# Substitutions in a nanobody against dynein light chain

The surface of dynein light chain covered by this nanobody had two parts. One was a helical face, with hydrophobic side chains set among polar and charged ones. The other was the proline-rich N-terminal tail, together with the start of the strand that followed it.

Target sequence: MTSPPPSKKVVIKASDIPEHMQQEAINVAISALEKHKILRDVAAFIKTEFDRKYSPTWHCVVGRSFGSYVTYETRRFTYFYVGPAAVLLFKAG

Starting nanobody: QLQLVESGGGLVQAGGSMRLSCAASRNVASLEVGWHRQAPGKQRELVAKILSGYPTYADSVKGRFTISRDNTKNTVYLQMNSLKVEDTAVYYCAAVNYIIQEAYWGQGTQVTVSS

In silico complex, binder last:
């Protein structure tokens, strides 16, 4: 039986977050990108799910290319790509 | 090593229902698990998948098929209702770990829908 490749390429660029939350961030991002065409709606979906699952306040940026510099709650930061989409997700405030 | 075993396939009349099961050898709660199908002479296509409680369905099966998971049994189900002859295919269970970029496939179960 052939083994088709995974449908999305994920690359973790920077991570200061528990492994189970990193996995959840990736899973939610993949689902958000499949459900929404507008990147702002993708970011809103990810942020809203993390507020619900891990308590407020999370922030999410989704785009193709951007610089960022943020202060975040220790162990509550991840930056990764799903295909061409960069996802920044962190808790602050 | 993750092993996936499909069951529940067989013969069914058009309009009927059938439930497929995919038993995993280990916990798959954090993985994307889903069903693909391949009809003779056609490419394998996604039917349904579930990732962290978010199901996704192919347009051709929306409203007729439901994917669910029971993490206490390491099992993922595909409930297929209102079956059509064009649903005839080998159905494969697949699981994906996106962090390590690995995919796992079962051997498939035949579903045949007769008119």
């Amino acid at each position: 039986m052939t083994s088709p490749p995974p449908s999305k390429k994920v690359v973790i660029k920077a991570s200061d977050i528990p492994e189970h939350m990193q996995q959840e961030a990736i899973n939610v991002a993949i689902s958000a990108l499949e459900k929404h065409k507008i990147l702002r709606d993708v970011a809103a979906f990810i942020k809203t799910e993390f507020d619900r699952k891990y308590s407020p306040t999370w922030h999410c940026v989704v785009g193709r290319s951007f610089g960022s510099y943020v202060t975040y709650e220790t162990r509550r930061f991840t930056y990764f790509y799903v295909g061409p989409a960069a996802v920044l997700l962190f808790k602050a405030g | 090593q993750l092993q996936l075993v499909e069951s529940g396939g067989g013969l069914v009349q058009a309009g009927g229902s059938m439930r497929l099961s995919c038993a995993a050898s280990r916990n798959v709660a954090s993985l994307e698990v889903g069903w693909h199908r391949q009809a003779p002479g056609k490419q394998r296509e996604l039917v349904a998948k579930i990732l962290s409680g978010y199901p996704t369905y192919a347009d051709s099966v929306k409203g007729r098929f439901t994917i669910s998971r029971d993490n206490t049994k390491n099992t993922v189900y595909l409930q297929m209702n209102s079956l059509k002859v064009e649903d005839t295919a080998v159905y494969y269970c697949a699981a994906v770990n996106y962090i390590i970029q690995e995919a796992y496939w079962g051997q498939g179960t035949q579903v045949t829908v007769s008119s």

All structures and binding changes described here were computed, and none was measured at the bench. Residues are numbered sequentially along each chain rather than by an antibody scheme, and every substitution was in the nanobody.

In the starting model, CDR2 lay across the helices. Its Lys49 formed a salt bridge with target Glu34, its Leu51 rested on target Asn27 and Ile30, and its Ser52 hydrogen-bonded to target Glu24. CDR3 spanned helix and tail, while framework Trp105 met target Pro4. Each design was built on and compared with the baseline, the best sequence up to that point.

## Design 1: p.Gly53Arg + p.Tyr54Phe

In CDR2, Gly53 had no stable contact, while Tyr54 lay against target Ser31, Phe45 and Glu49 and hydrogen-bonded to that glutamate. Computed binding went up sharply, and both substitutions entered the baseline.

The new arginine formed a salt bridge with target Glu49 and lay against target Arg52 despite their like charges. The phenylalanine kept the ring's packing without the hydrogen bond. A charged partner may have suited the glutamate better than a hydroxyl did, though the two contributions were not separated.

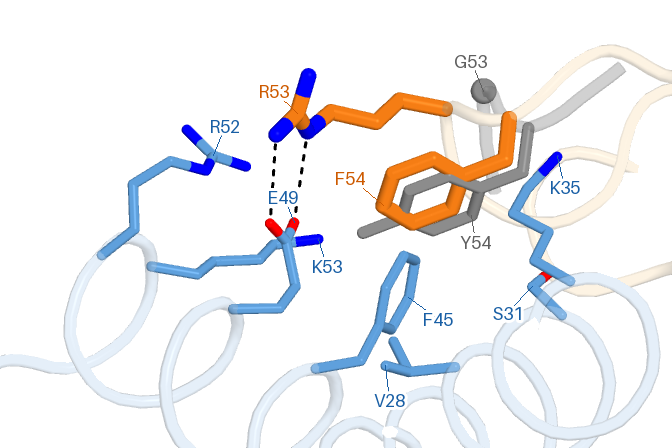
The p.Gly53Arg + p.Tyr54Phe site, with old side chains in gray, new ones in orange, and target residues including Phe45, Glu49 and Arg52 in blue. Here and below, any dashes link polar atoms that lie close in one sampled model; the description keeps to bonds found in a majority of the models.

## Design 2: p.Ser30Gly + p.Ala103Gly

Ser30 in CDR1 touched target Gln23 and made a backbone hydrogen bond to target Asn27. Ala103 in CDR3 only grazed the tail. The pair outperformed the baseline in silico and was carried forward.

The nanobody backbone now bonded to target Gln23 and Asn27 from Gly30 and to target Ser3 from Gly103, while nanobody Tyr98 gained a hydrogen bond to target Ser7. Glycine may have let either loop settle closer.

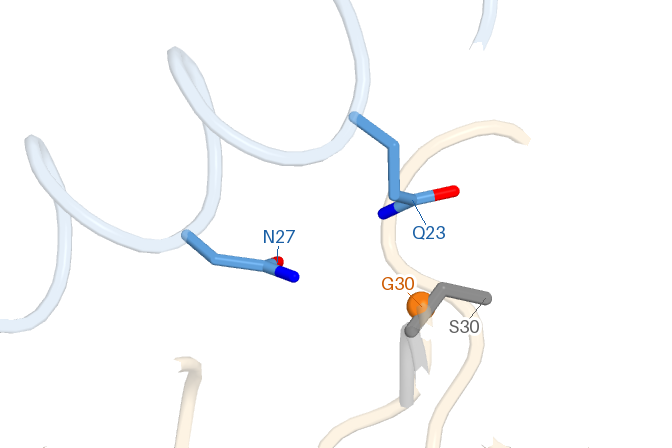
The p.Ser30Gly substitution beside target Gln23 and Asn27.

## Design 3: p.Phe54Tyr + p.Gln101Gly

Phe54 sat against target Ser31, Lys35, Phe45 and Glu49. Gln101 in CDR3 touched target Pro6 and hydrogen-bonded to the backbone of target Lys8. The combination was predicted to be harmful and was dropped.

Tyrosine restored the hydrogen bond to target Glu49, while glycine gave up the bond to the tail. The cost could have come from that loss, from confining a hydroxyl at the interface, or from both.

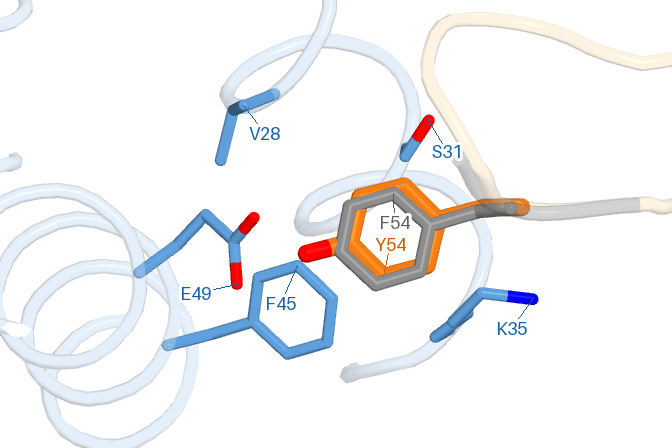
The p.Phe54Tyr substitution among target Ser31, Lys35, Phe45 and Glu49.

## Design 4: p.Ile99Val + p.Gly103Arg

In CDR3, Ile99 leaned on target Gln23 and Ile26, and the Gly103 backbone bonded to target Ser3. Computed binding stayed about level, so the baseline stood.

The shorter valine no longer reached target Ile26. Nanobody Tyr98 lost its bond to target Ser7, and nanobody Trp105 its packing against the tail. Arginine kept the backbone bond, which evidently did not require glycine.

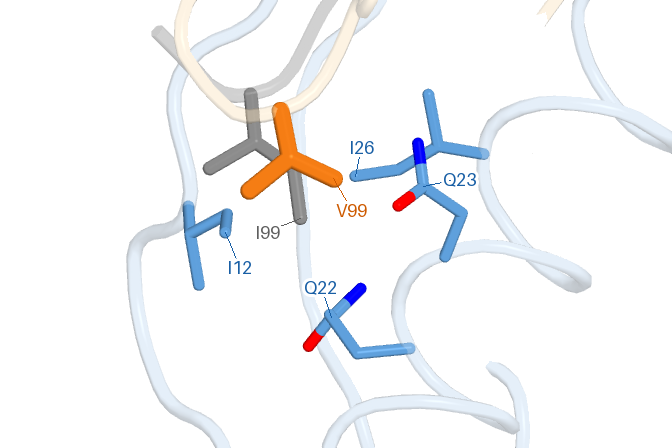
The p.Ile99Val substitution near target Gln22, Gln23 and Ile26.

## Design 5: p.Gly30Ser + p.Tyr104Glu

Gly30 bonded through its backbone to target Gln23 and Asn27, and Tyr104, at the end of CDR3, brushed target Pro4. Together the substitutions were predicted to be harmless, but they were not kept.

Serine exchanged the bond to target Gln23 for packing, and glutamate stayed at the fringe of the tail. With design 4, this left it unclear which glycine had mattered in design 2.

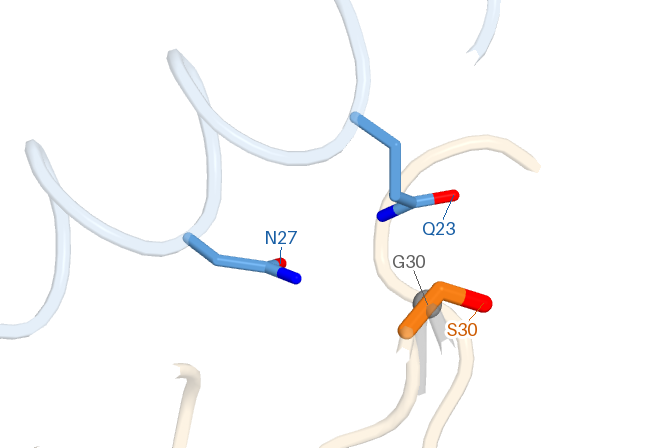
The p.Gly30Ser substitution with target Gln23 and Asn27.

## Design 6: p.Tyr104Arg

This time Tyr104, with its glancing contact to target Pro4, was replaced alone. The design matched the baseline in silico without displacing it.

Arginine made the same marginal contact. Aromatic, acidic and basic side chains had all been tolerated here, probably because the position lay at the rim of the interface.

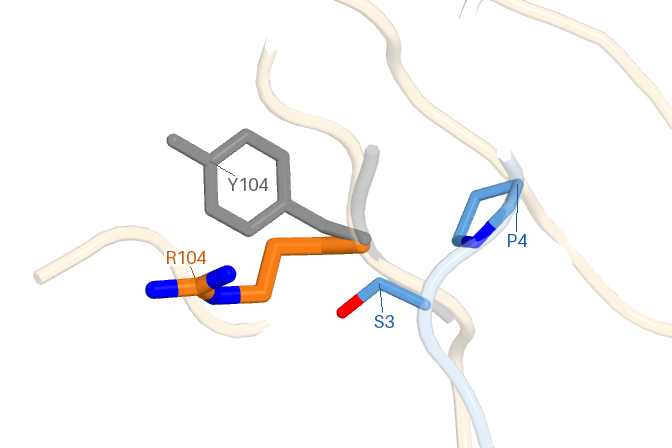
The p.Tyr104Arg substitution next to target Ser3 and Pro4.

## Design 7: p.Leu31Phe

Leu31 in CDR1 had no persistent contact with the target. With phenylalanine in its place, computed binding went up, and this became the baseline.

The new ring had no persistent contact either. However, nanobody Asn97 gained a hydrogen bond to target Gln23 as nanobody Gly30 lost its own. The effect was presumably indirect, perhaps through packing within the nanobody that adjusted the loops.

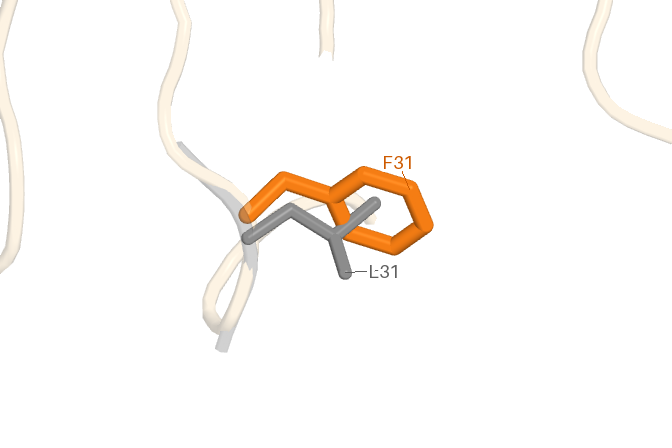
The p.Leu31Phe substitution, with no target residue near enough to draw.

## Design 8: p.Pro55Ala + p.Tyr98Phe

Pro55 in CDR2 skimmed target Lys35, while Tyr98 in CDR3 bridged tail and helix at target Ser7, Lys8 and Ile30. This design underperformed badly in silico and was discarded.

Alanine made no lasting contact. Phenylalanine remained well packed and added a backbone bond to target Val10, but the nanobody lost hydrogen bonds to target Glu24 and Asn27, and its Arg53 acquired a salt bridge to target Glu24. Removing the proline may have loosened CDR2, although the missing tyrosine hydroxyl could also have mattered.

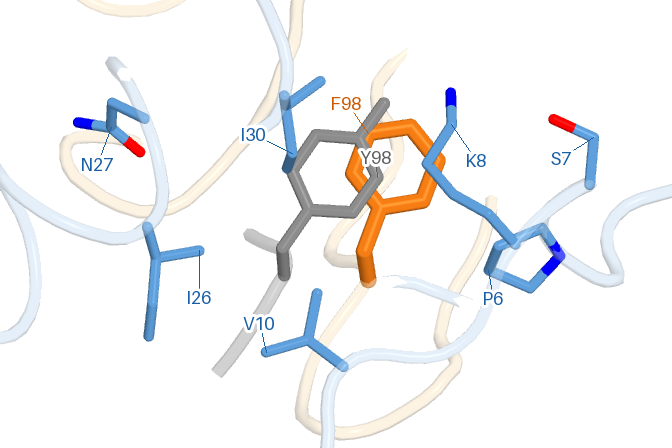
The p.Tyr98Phe substitution among target Pro6, Lys8, Val10 and Ile30.

## Design 9: p.Thr56Gln + p.Gln101Trp

Thr56 in CDR2 lightly touched target Glu34 and Lys35, and Gln101 bonded to the backbone of target Lys8. Computed binding went down steeply, and neither substitution was retained.

The new glutamine hydrogen-bonded to target Glu34. Tryptophan spread along the tail but lacked the backbone bond, and nanobody Trp105 lost contact with target Ser3. Broader packing may have been a poor exchange for a specific polar contact.

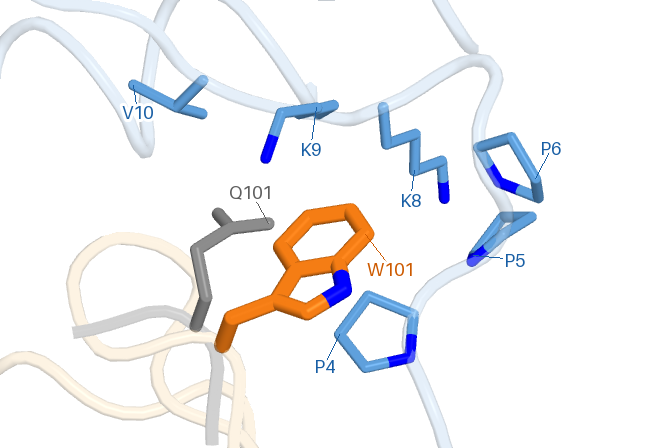
The p.Gln101Trp substitution along target Pro4, Pro5, Pro6, Lys8 and Lys9.

## Design 10: p.Phe54Gln

Phe54 occupied the patch formed by target Ser31, Lys35, Phe45 and Glu49. Replacing it alone was predicted to be very harmful, so the ring stayed.

Glutamine reached only target Ser31 and Phe45, and nanobody Arg53 lost its packing against target Arg52. New contacts from nanobody Leu51 and Ser52 did not compensate. A flexible amide probably covered this partly hydrophobic patch less well than a flat, nonpolar ring.

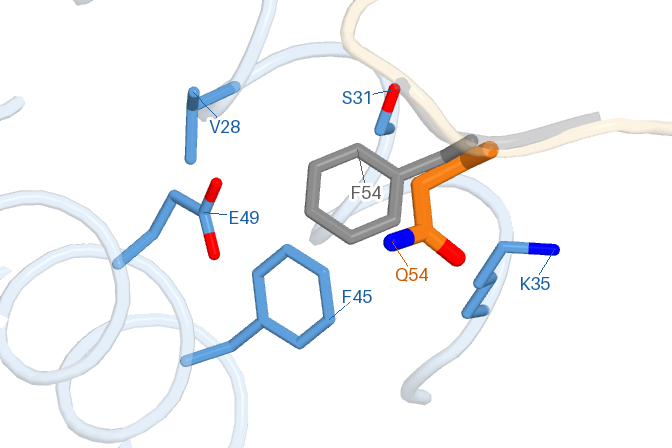
The p.Phe54Gln substitution facing target Ser31, Lys35, Phe45 and Glu49.

## Design 11: p.Tyr98Asn + p.Gly103Leu

Tyr98 lay against target Ser7, Lys8 and Ile30, whereas Gly103 by now scarcely reached target Pro4. The pair greatly underperformed in silico and was set aside.

The nanobody could not be placed reliably, so no new contacts could be read. Loss of the ring or crowding by leucine near the tail might have been responsible.

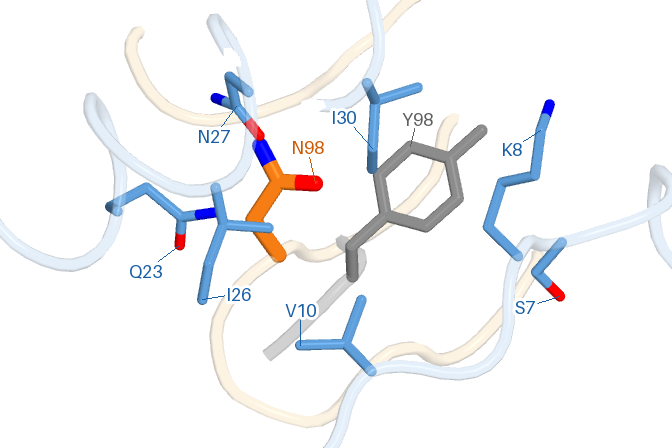
The p.Tyr98Asn substitution laid onto the baseline pose, near target Ser7, Lys8 and Ile30.

## Design 12: p.Arg53Lys + p.Ala94Ser

Arg53 was salt-bridged to target Glu49 and packed against both it and target Arg52. Ala94, at the base of CDR3, had no regular contact. Computed binding went down, leaving the baseline unchanged.

Lysine preserved the salt bridge but not the packing, and serine just grazed target Pro4. This suggested that arginine's flat guanidinium group offered more than charge, though a cost from serine was not excluded.

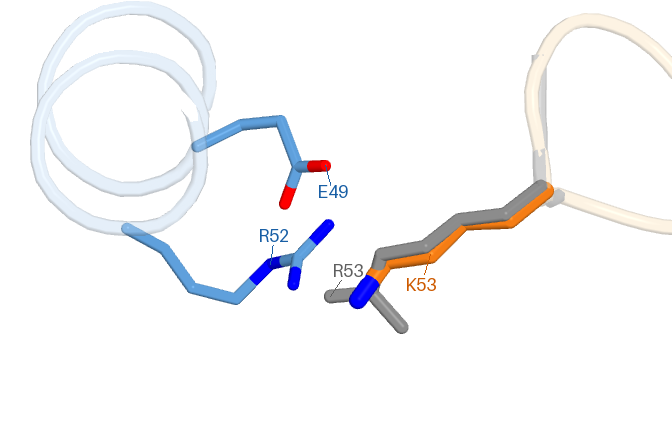
The p.Arg53Lys substitution opposite target Glu49 and Arg52.

## Design 13: p.Tyr98Ser

Here only Tyr98 was changed, where it met target Ser7, Lys8 and Ile30. The substitution was predicted to be severely harmful and was rejected.

Serine hardly reached those residues, and nanobody Phe54 also lost contact with target Lys35. This isolated the importance of the tyrosine, whose ring probably filled the space between tail and helix.

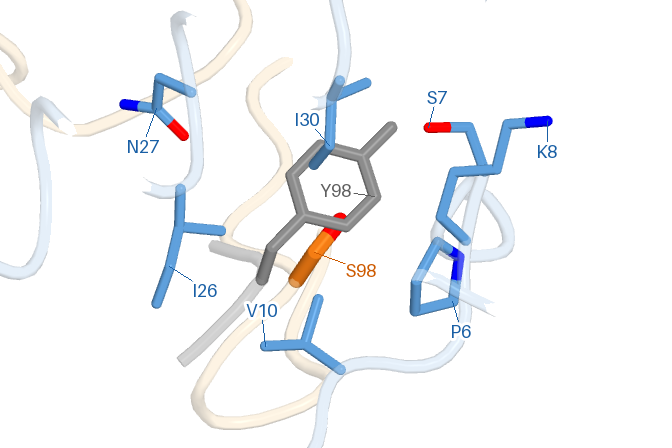
The p.Tyr98Ser substitution amid target Ser7, Lys8, Val10 and Ile30.

## Design 14: p.Leu51Phe + p.Tyr98Arg

Leu51 rested on target Asn27 and Ile30, and Tyr98 touched the same isoleucine as well as the tail. Computed binding went far down, and the baseline held.

No dependable binding geometry emerged. Phenylalanine may have crowded the helix, or arginine may have been ill suited to a site between target Lys8 and Ile30.

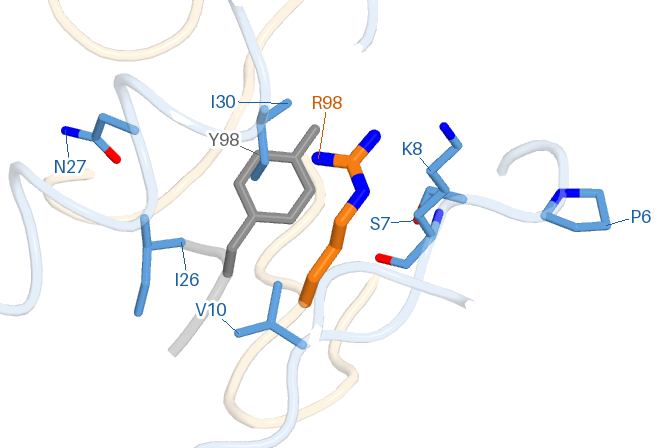
The p.Tyr98Arg substitution with target Ser7, Lys8 and Ile30.

## Design 15: p.Phe54Lys + p.Asn97Thr

Phe54 covered the patch around target Phe45, and Asn97 in CDR3 hydrogen-bonded to target Gln23. In silico, this design underperformed by a wide margin and went no further.

Its position on the target was too uncertain to interpret. Lysine would plausibly have been unfavorable beside target Lys35 and Phe45, and threonine might not have sustained the hydrogen bond.

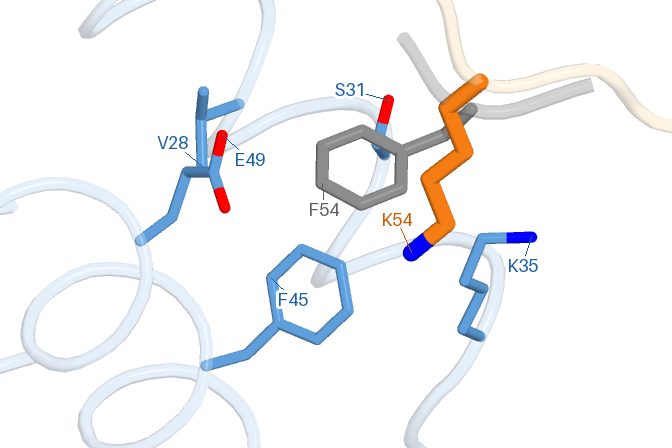
The p.Phe54Lys substitution laid onto the baseline pose, by target Lys35, Phe45 and Glu49.

## Design 16: p.Arg53Gly + p.Gly103Ala

Arg53 engaged target Glu49 and Arg52, while Gly103 brushed target Pro4. Returning both to their starting residues was predicted to be strongly harmful, and neither reversion was kept.

Glycine lost the salt bridge and packing, whereas alanine made a backbone bond to target Ser3. The missing arginine therefore seemed the likelier cause.

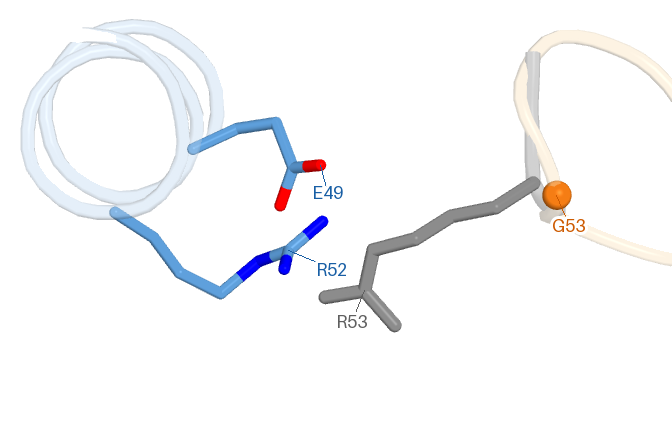
The p.Arg53Gly substitution across from target Glu49 and Arg52.

## Design 17: p.Ser52Asn + p.Arg53Lys

Ser52 hydrogen-bonded to target Glu24, and Arg53 lay against target Glu49 and Arg52. Computed binding went down markedly, so both original residues remained.

Asparagine kept the hydrogen bond and lysine the salt bridge, but the arginine's packing again disappeared, as did the bond from nanobody Asn97 to target Gln23. The larger loss than in design 12 hinted that asparagine carried its own cost.

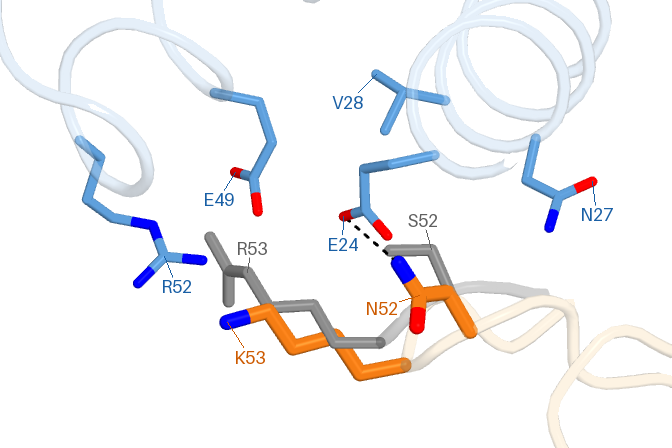
The p.Ser52Asn + p.Arg53Lys site with target Glu24, Glu49 and Arg52.

## Design 18: p.Arg53Thr + p.Tyr98Ile

Arg53 paired with target Glu49, and Tyr98 spanned target Ser7, Lys8 and Ile30. The design underperformed heavily in silico and was not adopted.

The prediction gave no trustworthy arrangement of the complex. Threonine was presumably unable to replace the salt bridge, and branched isoleucine may have fitted poorly where a flat ring had been.

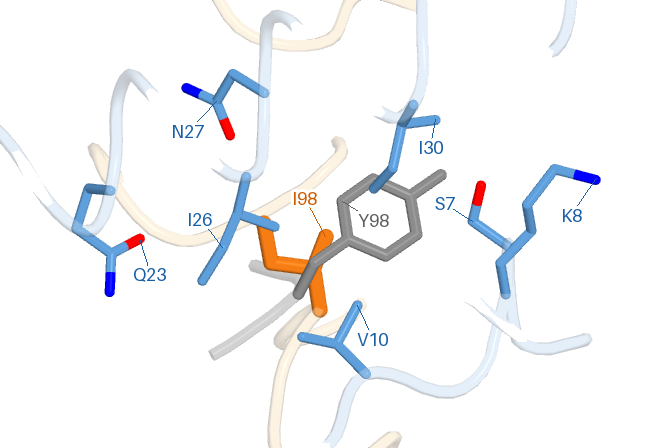
The p.Tyr98Ile substitution near target Ser7, Lys8 and Ile30.

## Design 19: p.Gly30Ser + p.Phe54Tyr

The Gly30 backbone bonded to target Asn27, and Phe54 sat in the patch around target Phe45. These two reversions were predicted to be very harmful and were dropped.

Serine touched target Gln23 but lost the backbone bond, and nanobody Asn97 lost its bond to that glutamine. Tyrosine again bonded to target Glu49. Design 3 made the hydroxyl a suspect, but serine, tolerated in design 5, may have behaved differently beside nanobody Phe31.

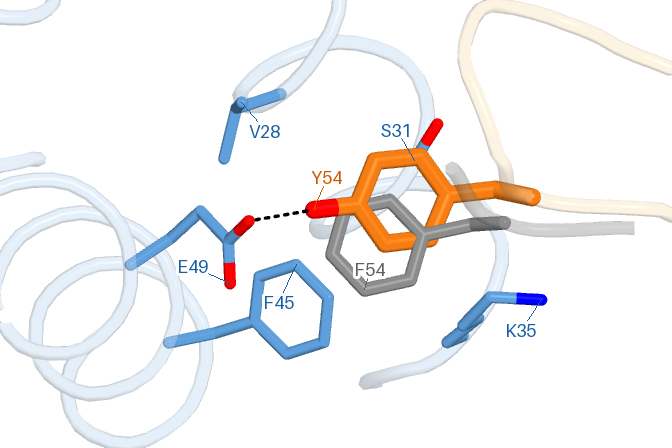
The p.Phe54Tyr substitution against target Ser31, Lys35, Phe45 and Glu49.

## The resulting nanobody and what the target favored

The best was design 7, carrying p.Ser30Gly + p.Leu31Phe + p.Gly53Arg + p.Tyr54Phe + p.Ala103Gly. It far outperformed the starting nanobody in silico, and its interface was predicted with confidence.

Final sequence: QLQLVESGGGLVQAGGSMRLSCAASRNVAGFEVGWHRQAPGKQRELVAKILSRFPTYADSVKGRFTISRDNTKNTVYLQMNSLKVEDTAVYYCAAVNYIIQEGYWGQGTQVTVSS

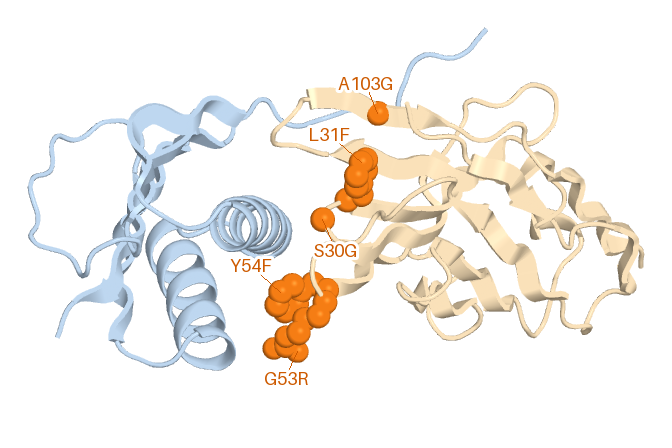
The whole final complex, with the target in pale blue, the nanobody in pale orange, and side chains differing from the start as orange spheres.

The predictions favored two aromatic anchors on the nanobody: Phe54 against the patch around target Phe45, and Tyr98 between the tail and target Ile30. A smaller polar residue at either was enough to lower computed binding greatly. They also favored nanobody Arg53, combining a salt bridge to target Glu49 with packing that lysine lacked, although it was never changed alone.

Around those anchors, the predictions favored nanobody Phe31, apparently as indirect support, and more tentatively the hydrogen bonds from its Asn97 and Gln101. Nanobody position 104 accepted varied chemistry, and its Val99 and Arg103 were tolerated together. What the predictions argued against was giving up either ring or the arginine at position 53, even when new hydrogen bonds or packing appeared elsewhere.